# Reading the interface of a minibinder for TcmJ

The starting design is a 94-residue minibinder that lays its first strand along a strand of the target and rests its third helix alongside. The target is the cupin type-2 domain of TcmJ, a tetracenomycin polyketide synthase protein from Streptomyces glaucescens.

Target sequence: HIELAPGESVTEHYHPFSDKYLYLIEGSLVVRVNGEEVRLERDEALFVTRGQRHRIENRGNVPARVV

Starting design: SEVSPEEFKVKLLRILEEGRKKGRLTVGVEREVKGGVTYFTFRFSNGTVLTVRAESESDVNALLNALREARSIVEKLRFDLGVAAVDFLISRVQ

A model of the two together, with the target as the first chain:
Amino acid sequence: HIELAPGESVTEHYHPFSDKYLYLIEGSLVVRVNGEEVRLERDEALFVTRGQRHRIENRGNVPARVV
Amino acid sequence: SEVSPEEFKVKLLRILEEGRKKGRLTVGVEREVKGGVTYFTFRFSNGTVLTVRAESESDVNALLNALREARSIVEKLRFDLGVAAVDFLISRVQ
């Protein structure tokens, strides 16, 4: 589990051999996948195929908690 | 819109195919109980919102069966991302 404070981001990365799974249990996130922004709200999960670059940012005003 | 479990399965499979083509997919589900009836509202990255009404455990099992059938189809297609997304939805419904 990780938590992002308001305005915090996770440096862009990717996994070449495994798919990425993000489950947002609190707050909101903006996830940029290959340059396209996807908004993730509480209780939503995002699935991204392996090899795609992504960057995670909390643009909200409350902590975002991710599994 | 409110849909039957069979309608839900058909629409879910279309959404999973869109996610397969894009290589990404967002899914969510919330549950609400009103007057003894459970409503599962599913939200997807393409903006689709589907509600399945369950008056009994039998209705919930019908929804779970529809999810399991969709899972079987995407698993046979080797769509691992789709399998993971459906497993997530099953875990939320159970």
């Amino acid at each position: 589990h990780i938590e992002l404070a308001p305005g915090e981001s996770v440096t862009e990365h990717y996994h070449p051999f495994s798919d990425k799974y993000l489950y947002l249990i609190e707050g909101s996130l903006v996830v940029r996948v290959n340059g396209e922004e996807v908004r993730l709200e509480r209780d939503e999960a995002l699935f991204v195929t392996r090899g795609q670059r992504h960057r995670i940012e909390n643009r909200g005003n409350v902590p975002a908690r991710v599994v | 819109s409110e849909v039957s479990p069979e309608e839900f399965k058909v629409k879910l499979l279309r959404i999973l195919e869109e996610g397969r083509k894009k290589g990404r997919l967002t899914v969510g589900v919330e549950r609400e109980v009103k007057g003894g009836v459970t409503y599962f509202t599913f939200r997807f990255s393409n903006g689709t919102v589907l509600t399945v009404r369950a008056e009994s455990e039998s209705d919930v099992n019908a929804l779970l069966n529809a999810l399991r059938e969709a899972r079987s189809i995407v698993e046979k297609l080797r769509f691992d991302l789709g399998v993971a997304a459906v497993d997530f939805l099953i875990s939320r419904v159970q």

Nothing here is measured: every structure and every effect on binding is a computed prediction.

Binder L25 and V27 make backbone hydrogen bonds with target F47 and A45, and binder G23, in the preceding loop, bonds to target T49 and Q52. Binder R24 lies across target V33, V38 and V48 and forms a salt bridge with E36. From the helix, L81, A84, A85 and F88 gather around target F47.

Each variant is built on the best design so far, called the reference, and compared with it.

## The strand and helix around target F47

What's the verdict on A84V?

Result: Unfavourable, with weaker predicted binding. Valine touches target F47 as alanine does, but binder F88 loses its contact with that ring, and binder L81 loses target T49. A side chain that branches next to the backbone may crowd this spot and displace its neighbours. A84 stays.

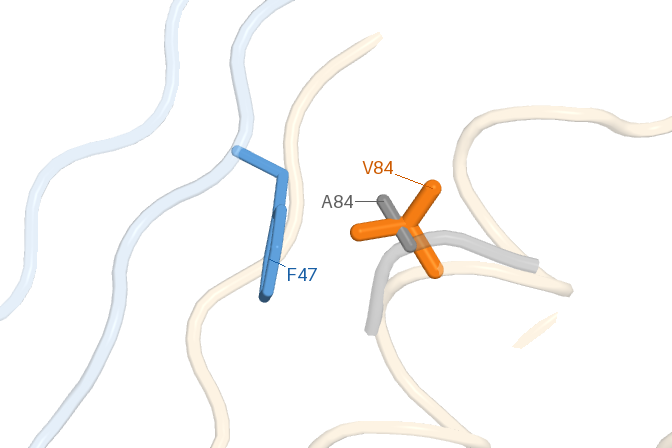
A84V beside target F47, with the old side chain in gray, the new one in orange and the target in blue. Throughout, dashed lines are the polar contacts of just the one model drawn; some don't hold up in repeat predictions, and the text doesn't count them.

Plainly, does L25M help or harm binding?

Result: Neither, really, in the prediction. Methionine keeps the strand's backbone bond to target F47 and also leans on its ring, while neighbouring strand residues pick up contacts. Those additions bring no clear benefit, and leucine stays.

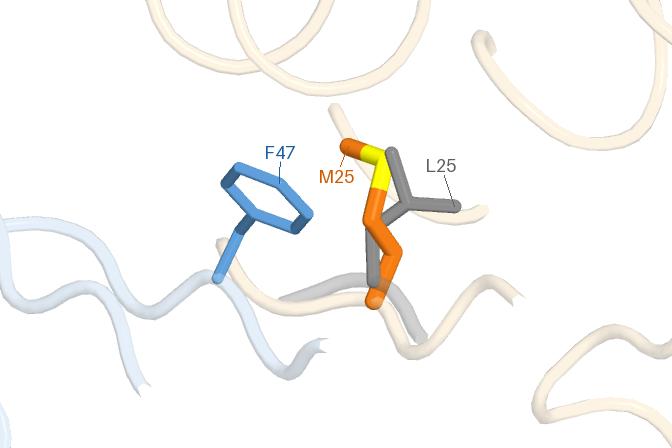
L25M beside target F47.

Is the A84K variant going to bind the target worse?

Result: No, it is predicted to bind about equally, and it is not kept. Lysine still meets target F47, and binder F88 again loses that ring, so this loss alone cannot explain A84V. Lysine is unbranched and suits a helix better than valine, which suggests that shape matters more than length at position 84.

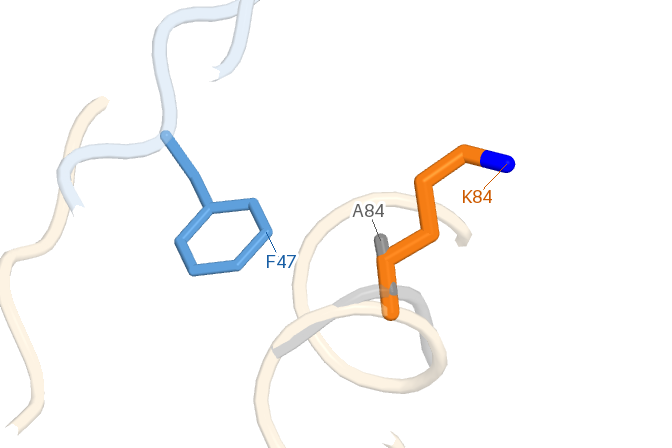
A84K beside target F47.

Would V27S together with A85F hurt the binder's grip?

Result: No, predicted binding holds steady. Serine keeps the bond to target A45, which needs only the backbone, and phenylalanine takes over alanine's contact with target F47. Nearby, binder K22 gains a salt bridge to target E36, while binder R24 leaves target V48. The mutations could each be harmless or could cancel, and neither is carried forward.

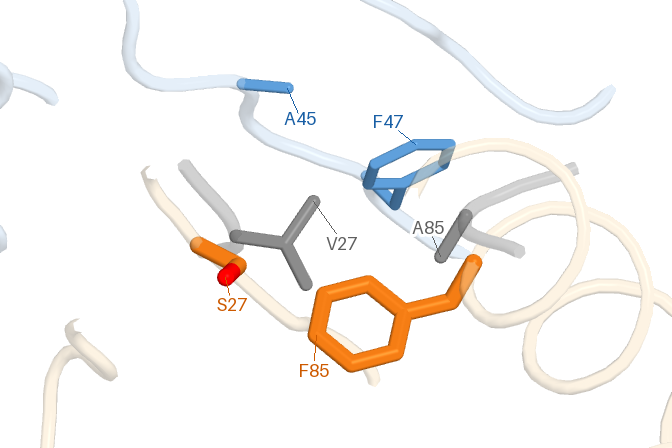
V27S and A85F with target A45 and F47.

## The loop, the helix and the second strand

What's the verdict on G23I with D80R?

Result: Unfavourable, with weaker binding expected. In the reference, the backbone of G23 bonds to target T49 and Q52, and D80 on the helix only grazes target D19. The variant cannot be placed reliably on the target, so there are no new contacts to read. Glycine may permit a loop shape that isoleucine resists, but the arginine could also be responsible. Both are dropped.

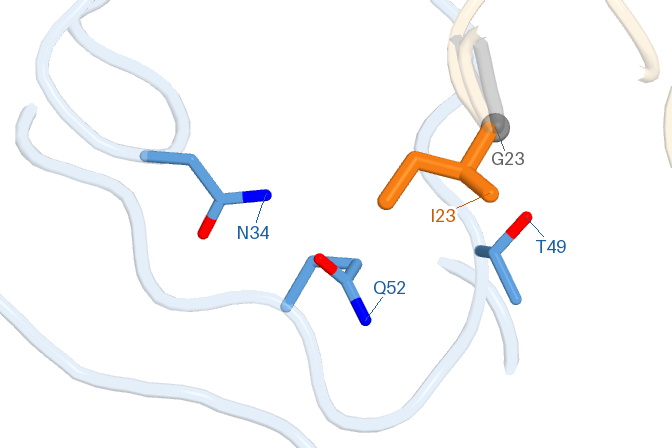
G23I with target N34, T49 and Q52.

Does F88N help binding or harm it?

Result: It harms predicted binding. On the helix, F88 spreads over target Y21, Y23, A45 and F47. Asparagine hydrogen-bonds to target Y21 and still reaches F47, but gives up the rest. A small polar group is probably a poor cover for this largely aromatic surface, and F88 stays.

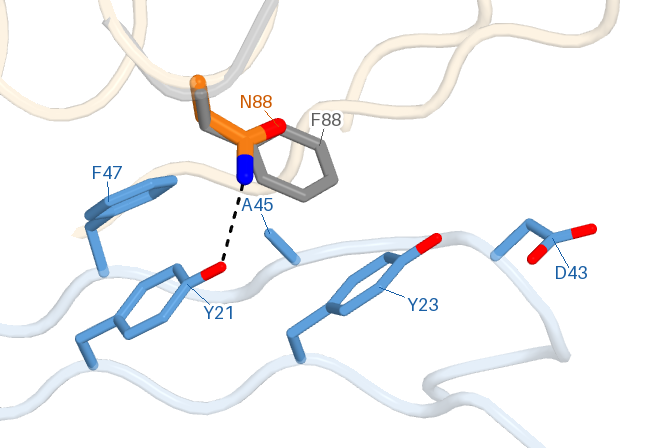
F88N with target Y21, Y23, A45 and F47.

Is the R43K variant going to bind worse?

Result: No, about equally, as modelled. This binder position lies on the second strand, where either side chain only brushes target E44. Exchanging positive residues at the fringe appears to matter little, and the reference stands.

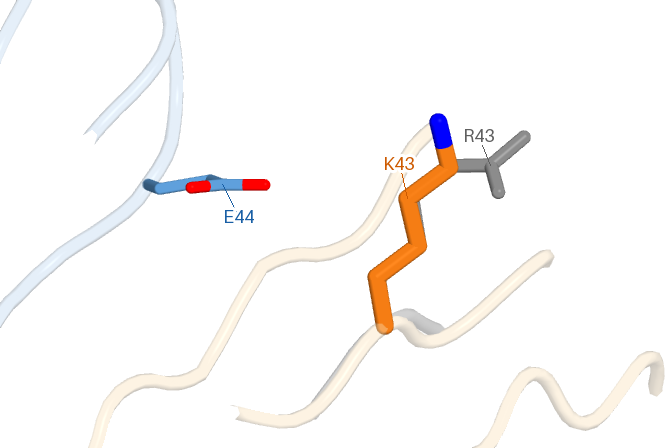
R43K beside target E44.

Would A85V hurt the binder's grip?

Result: No, it slightly improves the predicted grip and becomes the reference. Both alanine and valine touch target F47, and valine may fill the space beside the ring a little better. Binder D80 also gains a salt bridge to target R50, though it approaches the like-charged target D19. Notice that the same substitution is unfavourable one position earlier: adjacent helix residues point in different directions.

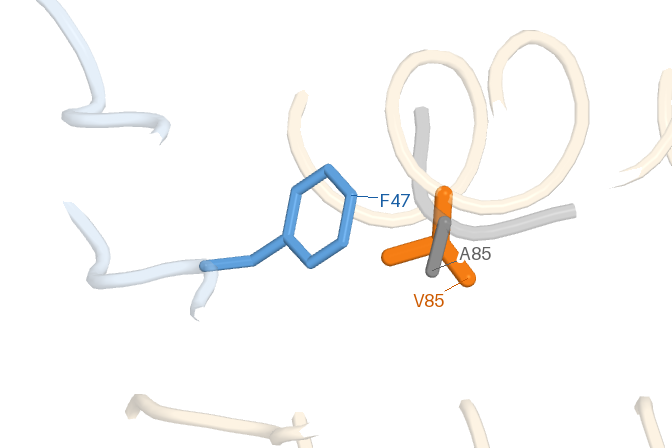
A85V beside target F47.

## The first strand and its neighbours

What's the verdict on G23N with T26F?

Result: Strongly unfavourable, with far weaker predicted binding. In the reference, G23 bonds to target T49 and Q52, and T26 rests on target E44. No trustworthy arrangement emerges for the variant, which is discarded. Both variants that replace G23 share this outcome, casting suspicion on the loss of glycine, but each carries another mutation.

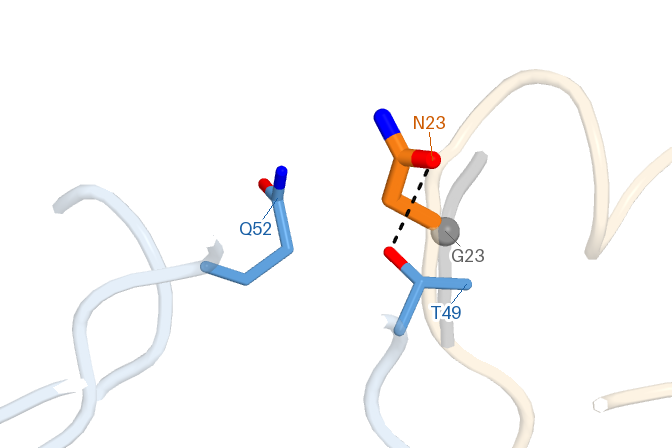
G23N with target T49 and Q52.

Put simply, does L25A help or harm?

Result: It harms computed binding, so L25 stays. The backbone bond to target F47 survives, binder T26 moves from target E44 to L46, and binder R43 forms a salt bridge with target E44. These contacts do not explain the decline. Since methionine is tolerated, position 25 may need hydrophobic bulk to support the strand.

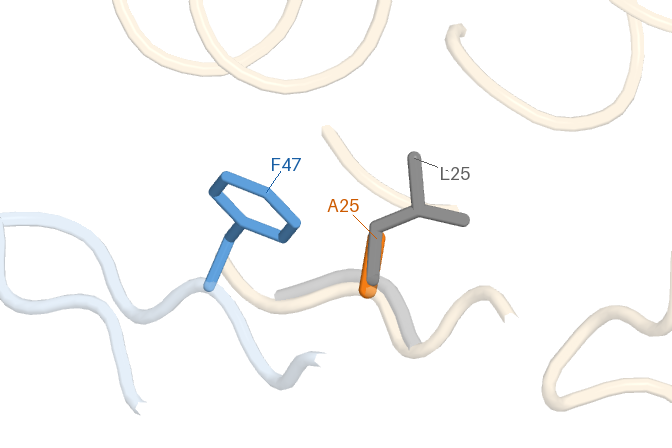
L25A beside target F47.

Is the variant with R24Y and L81A going to bind worse?

Result: No, it is predicted to bind better, and it becomes the reference. Tyrosine keeps arginine's contacts with target V33, V38 and V48, adds L46, and replaces the salt bridge to E36 with a hydrogen bond. A ring tipped with a hydroxyl plausibly suits a hydrophobic patch bordered by an acid. On the helix, alanine touches target D19 and F47 but lacks leucine's reach to V48 and T49. Because the mutations arrive together, neither can claim the gain alone.

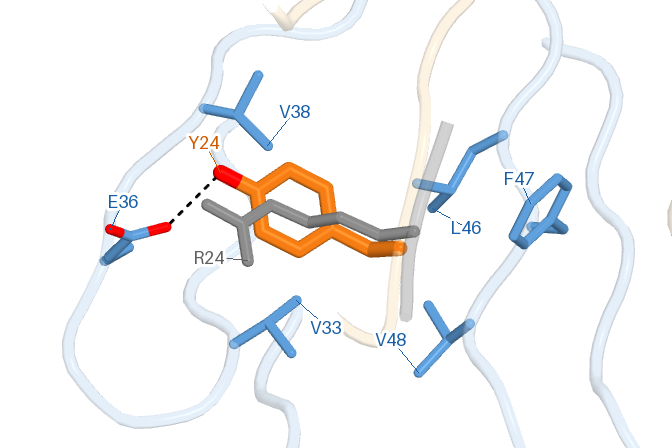
R24Y with target V33, E36, V38, L46 and V48.

Would Y24L hurt the binder's grip?

Result: Yes, it greatly weakens predicted binding. Leucine still meets target V33, V38 and L46, but loses V48 and the hydrogen bond to E36. Binder G23 also gives up a hydrogen bond to target T49. Hydrophobicity alone seems insufficient here, with tyrosine's reach, flat ring or polar tip probably supplying the rest. Y24 stays.

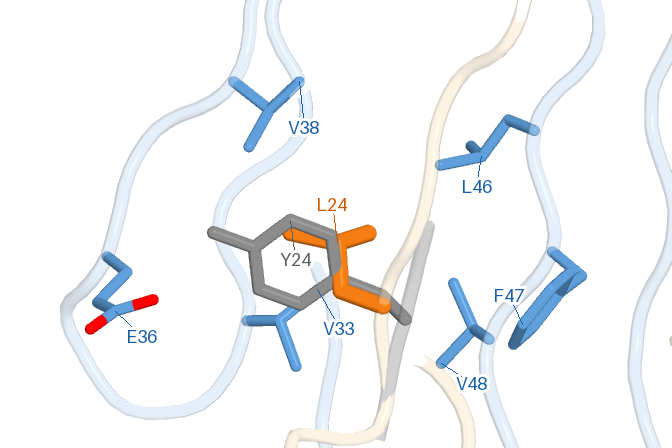
Y24L with target V33, E36, V38, L46 and V48.

What's the verdict on T26Y?

Result: Unfavourable, with weaker modelled binding. Threonine now sits against target V38, L40 and L46. Tyrosine exchanges L46 for contact and a hydrogen bond with target E44. Meanwhile, binder K22 loses its salt bridge to target E36, and binder L25 and F79 come away from target F47. The large ring may unsettle the surrounding fit, and T26 stays.

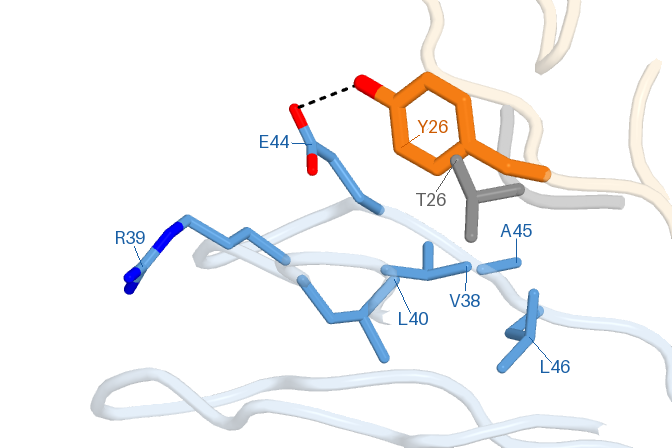
T26Y with target V38, L40, E44 and L46.

## Where helix and strand meet the target

Plainly, does A81M help or harm binding?

Result: It helps slightly in the prediction and becomes the reference. Alanine touches target D19 and F47, whereas methionine lies along F47, V48 and T49, recovering surface that the original leucine covers. Its flexible chain probably fills the room that alanine leaves, although binder L25 and F79 lose touch with target F47.

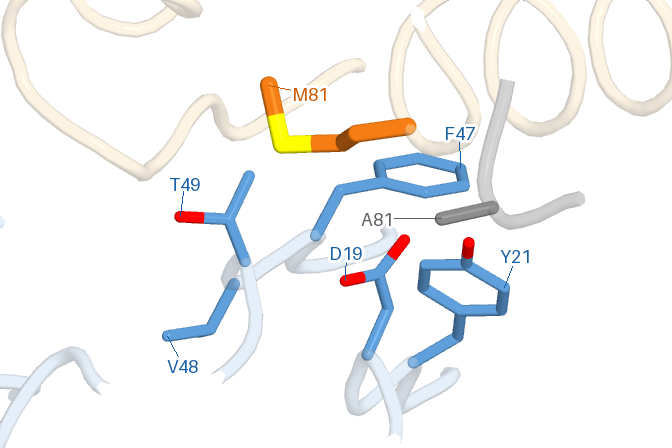
A81M with target D19, F47, V48 and T49.

On this reference, is L25M going to bind worse?

Result: No, the prediction is again about equal. The backbone bond to target F47 persists, this time without added packing from methionine. Binder R92 gains a hydrogen bond to target Y23, while binder M81 loses target V48. Leucine and methionine look interchangeable here, and leucine stays.

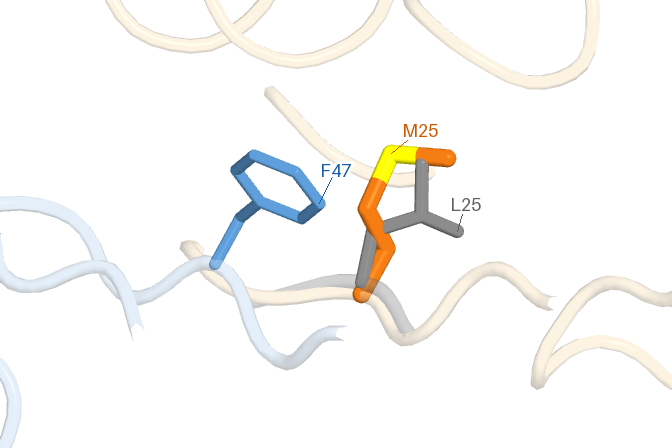
L25M beside target F47.

Would M81Y together with V85I hurt the grip?

Result: Yes, the pair is expected to weaken binding and is dropped. Tyrosine keeps methionine's contacts and adds a hydrogen bond to the backbone of target F47, and isoleucine touches that residue as valine does. Binder D80, however, loses its salt bridge to target R50, along with its unfavourable approach to D19. The added bulk may shift the helix, though either mutation could be responsible.

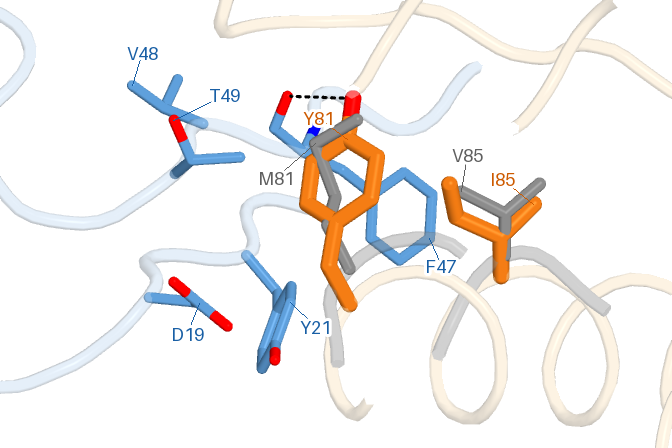
M81Y and V85I with target D19, F47, V48 and T49.

What's the verdict on F88W?

Result: Neutral, with predicted binding about unchanged. Tryptophan covers target Y23, A45 and F47 just as phenylalanine does. Set beside F88N, this suggests that an aromatic face is useful but a larger one adds little. F88 stays.

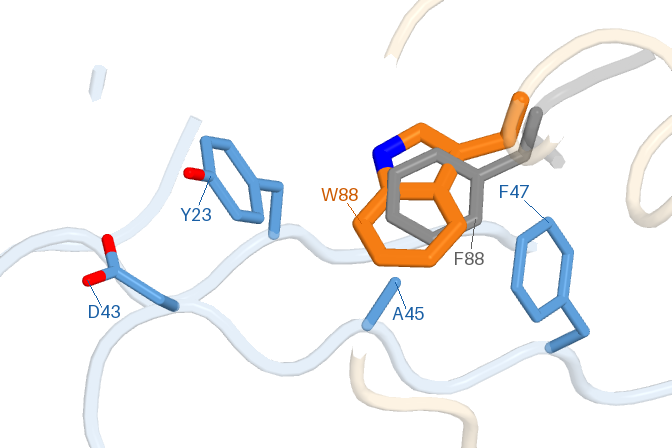
F88W with target Y23, A45 and F47.

Does G28K help binding or harm it?

Result: It slightly harms predicted binding and is not kept. This first-strand glycine hardly reaches target D43 and E44. Lysine lies against both, forms a salt bridge with target E41 and bonds to the backbone of target R42. Such gains do not explain a decline. Perhaps immobilising a lysine and stripping away its water costs more than these interactions return.

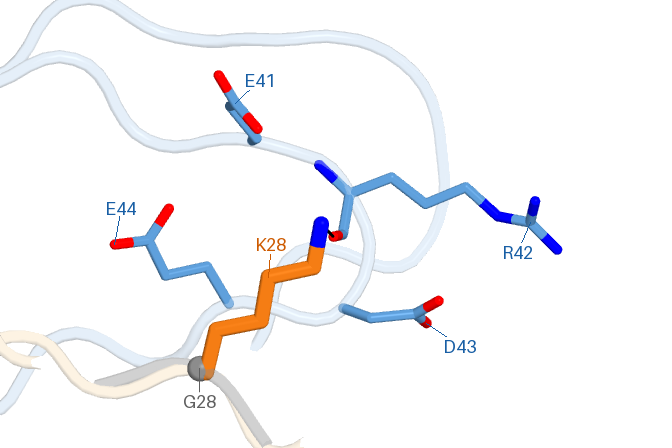
G28K with target E41, R42, D43 and E44.

## The whole interface

The best design is the A81M variant, which differs from the start by R24Y, L81M and A85V. It is predicted to bind far better than the starting design, with moderate confidence in the modelled interface.

Final design: SEVSPEEFKVKLLRILEEGRKKGYLTVGVEREVKGGVTYFTFRFSNGTVLTVRAESESDVNALLNALREARSIVEKLRFDMGVAVVDFLISRVQ

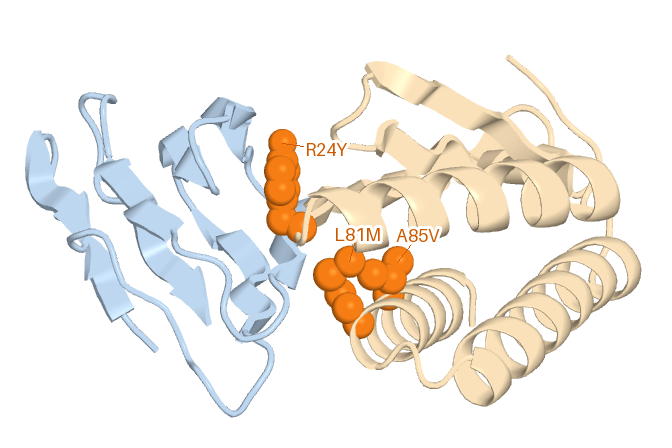
The final complex, with the target in pale blue, the binder in pale orange and the side chains that differ from the start as orange spheres.

So what does this target want from a binder? The predictions favour a strand that pairs with target F47 and A45 through the backbone of binder positions 25 and 27, entered from a loop where glycine is the safest choice at 23. They favour tyrosine at binder position 24, covering target V33, V38 and V48 while bonding to E36. Leucine or methionine suits binder position 25, and a compact threonine suits 26.

On the binder's helix, they favour a hydrophobic cluster around target F47: methionine at 81, an unbranched residue at 84, valine at 85, and phenylalanine or tryptophan at 88. The preferences at 81 and 85 are slight.

They argue against leucine at binder position 24, alanine at 25, a large ring at 26, valine at 84, asparagine at 88, tyrosine at 81 combined with isoleucine at 85 and, mildly, lysine at 28. A new hydrogen bond or salt bridge often brings no predicted gain, so the better guide appears to be a close fit to the target's hydrophobic surface with the strand pairing preserved.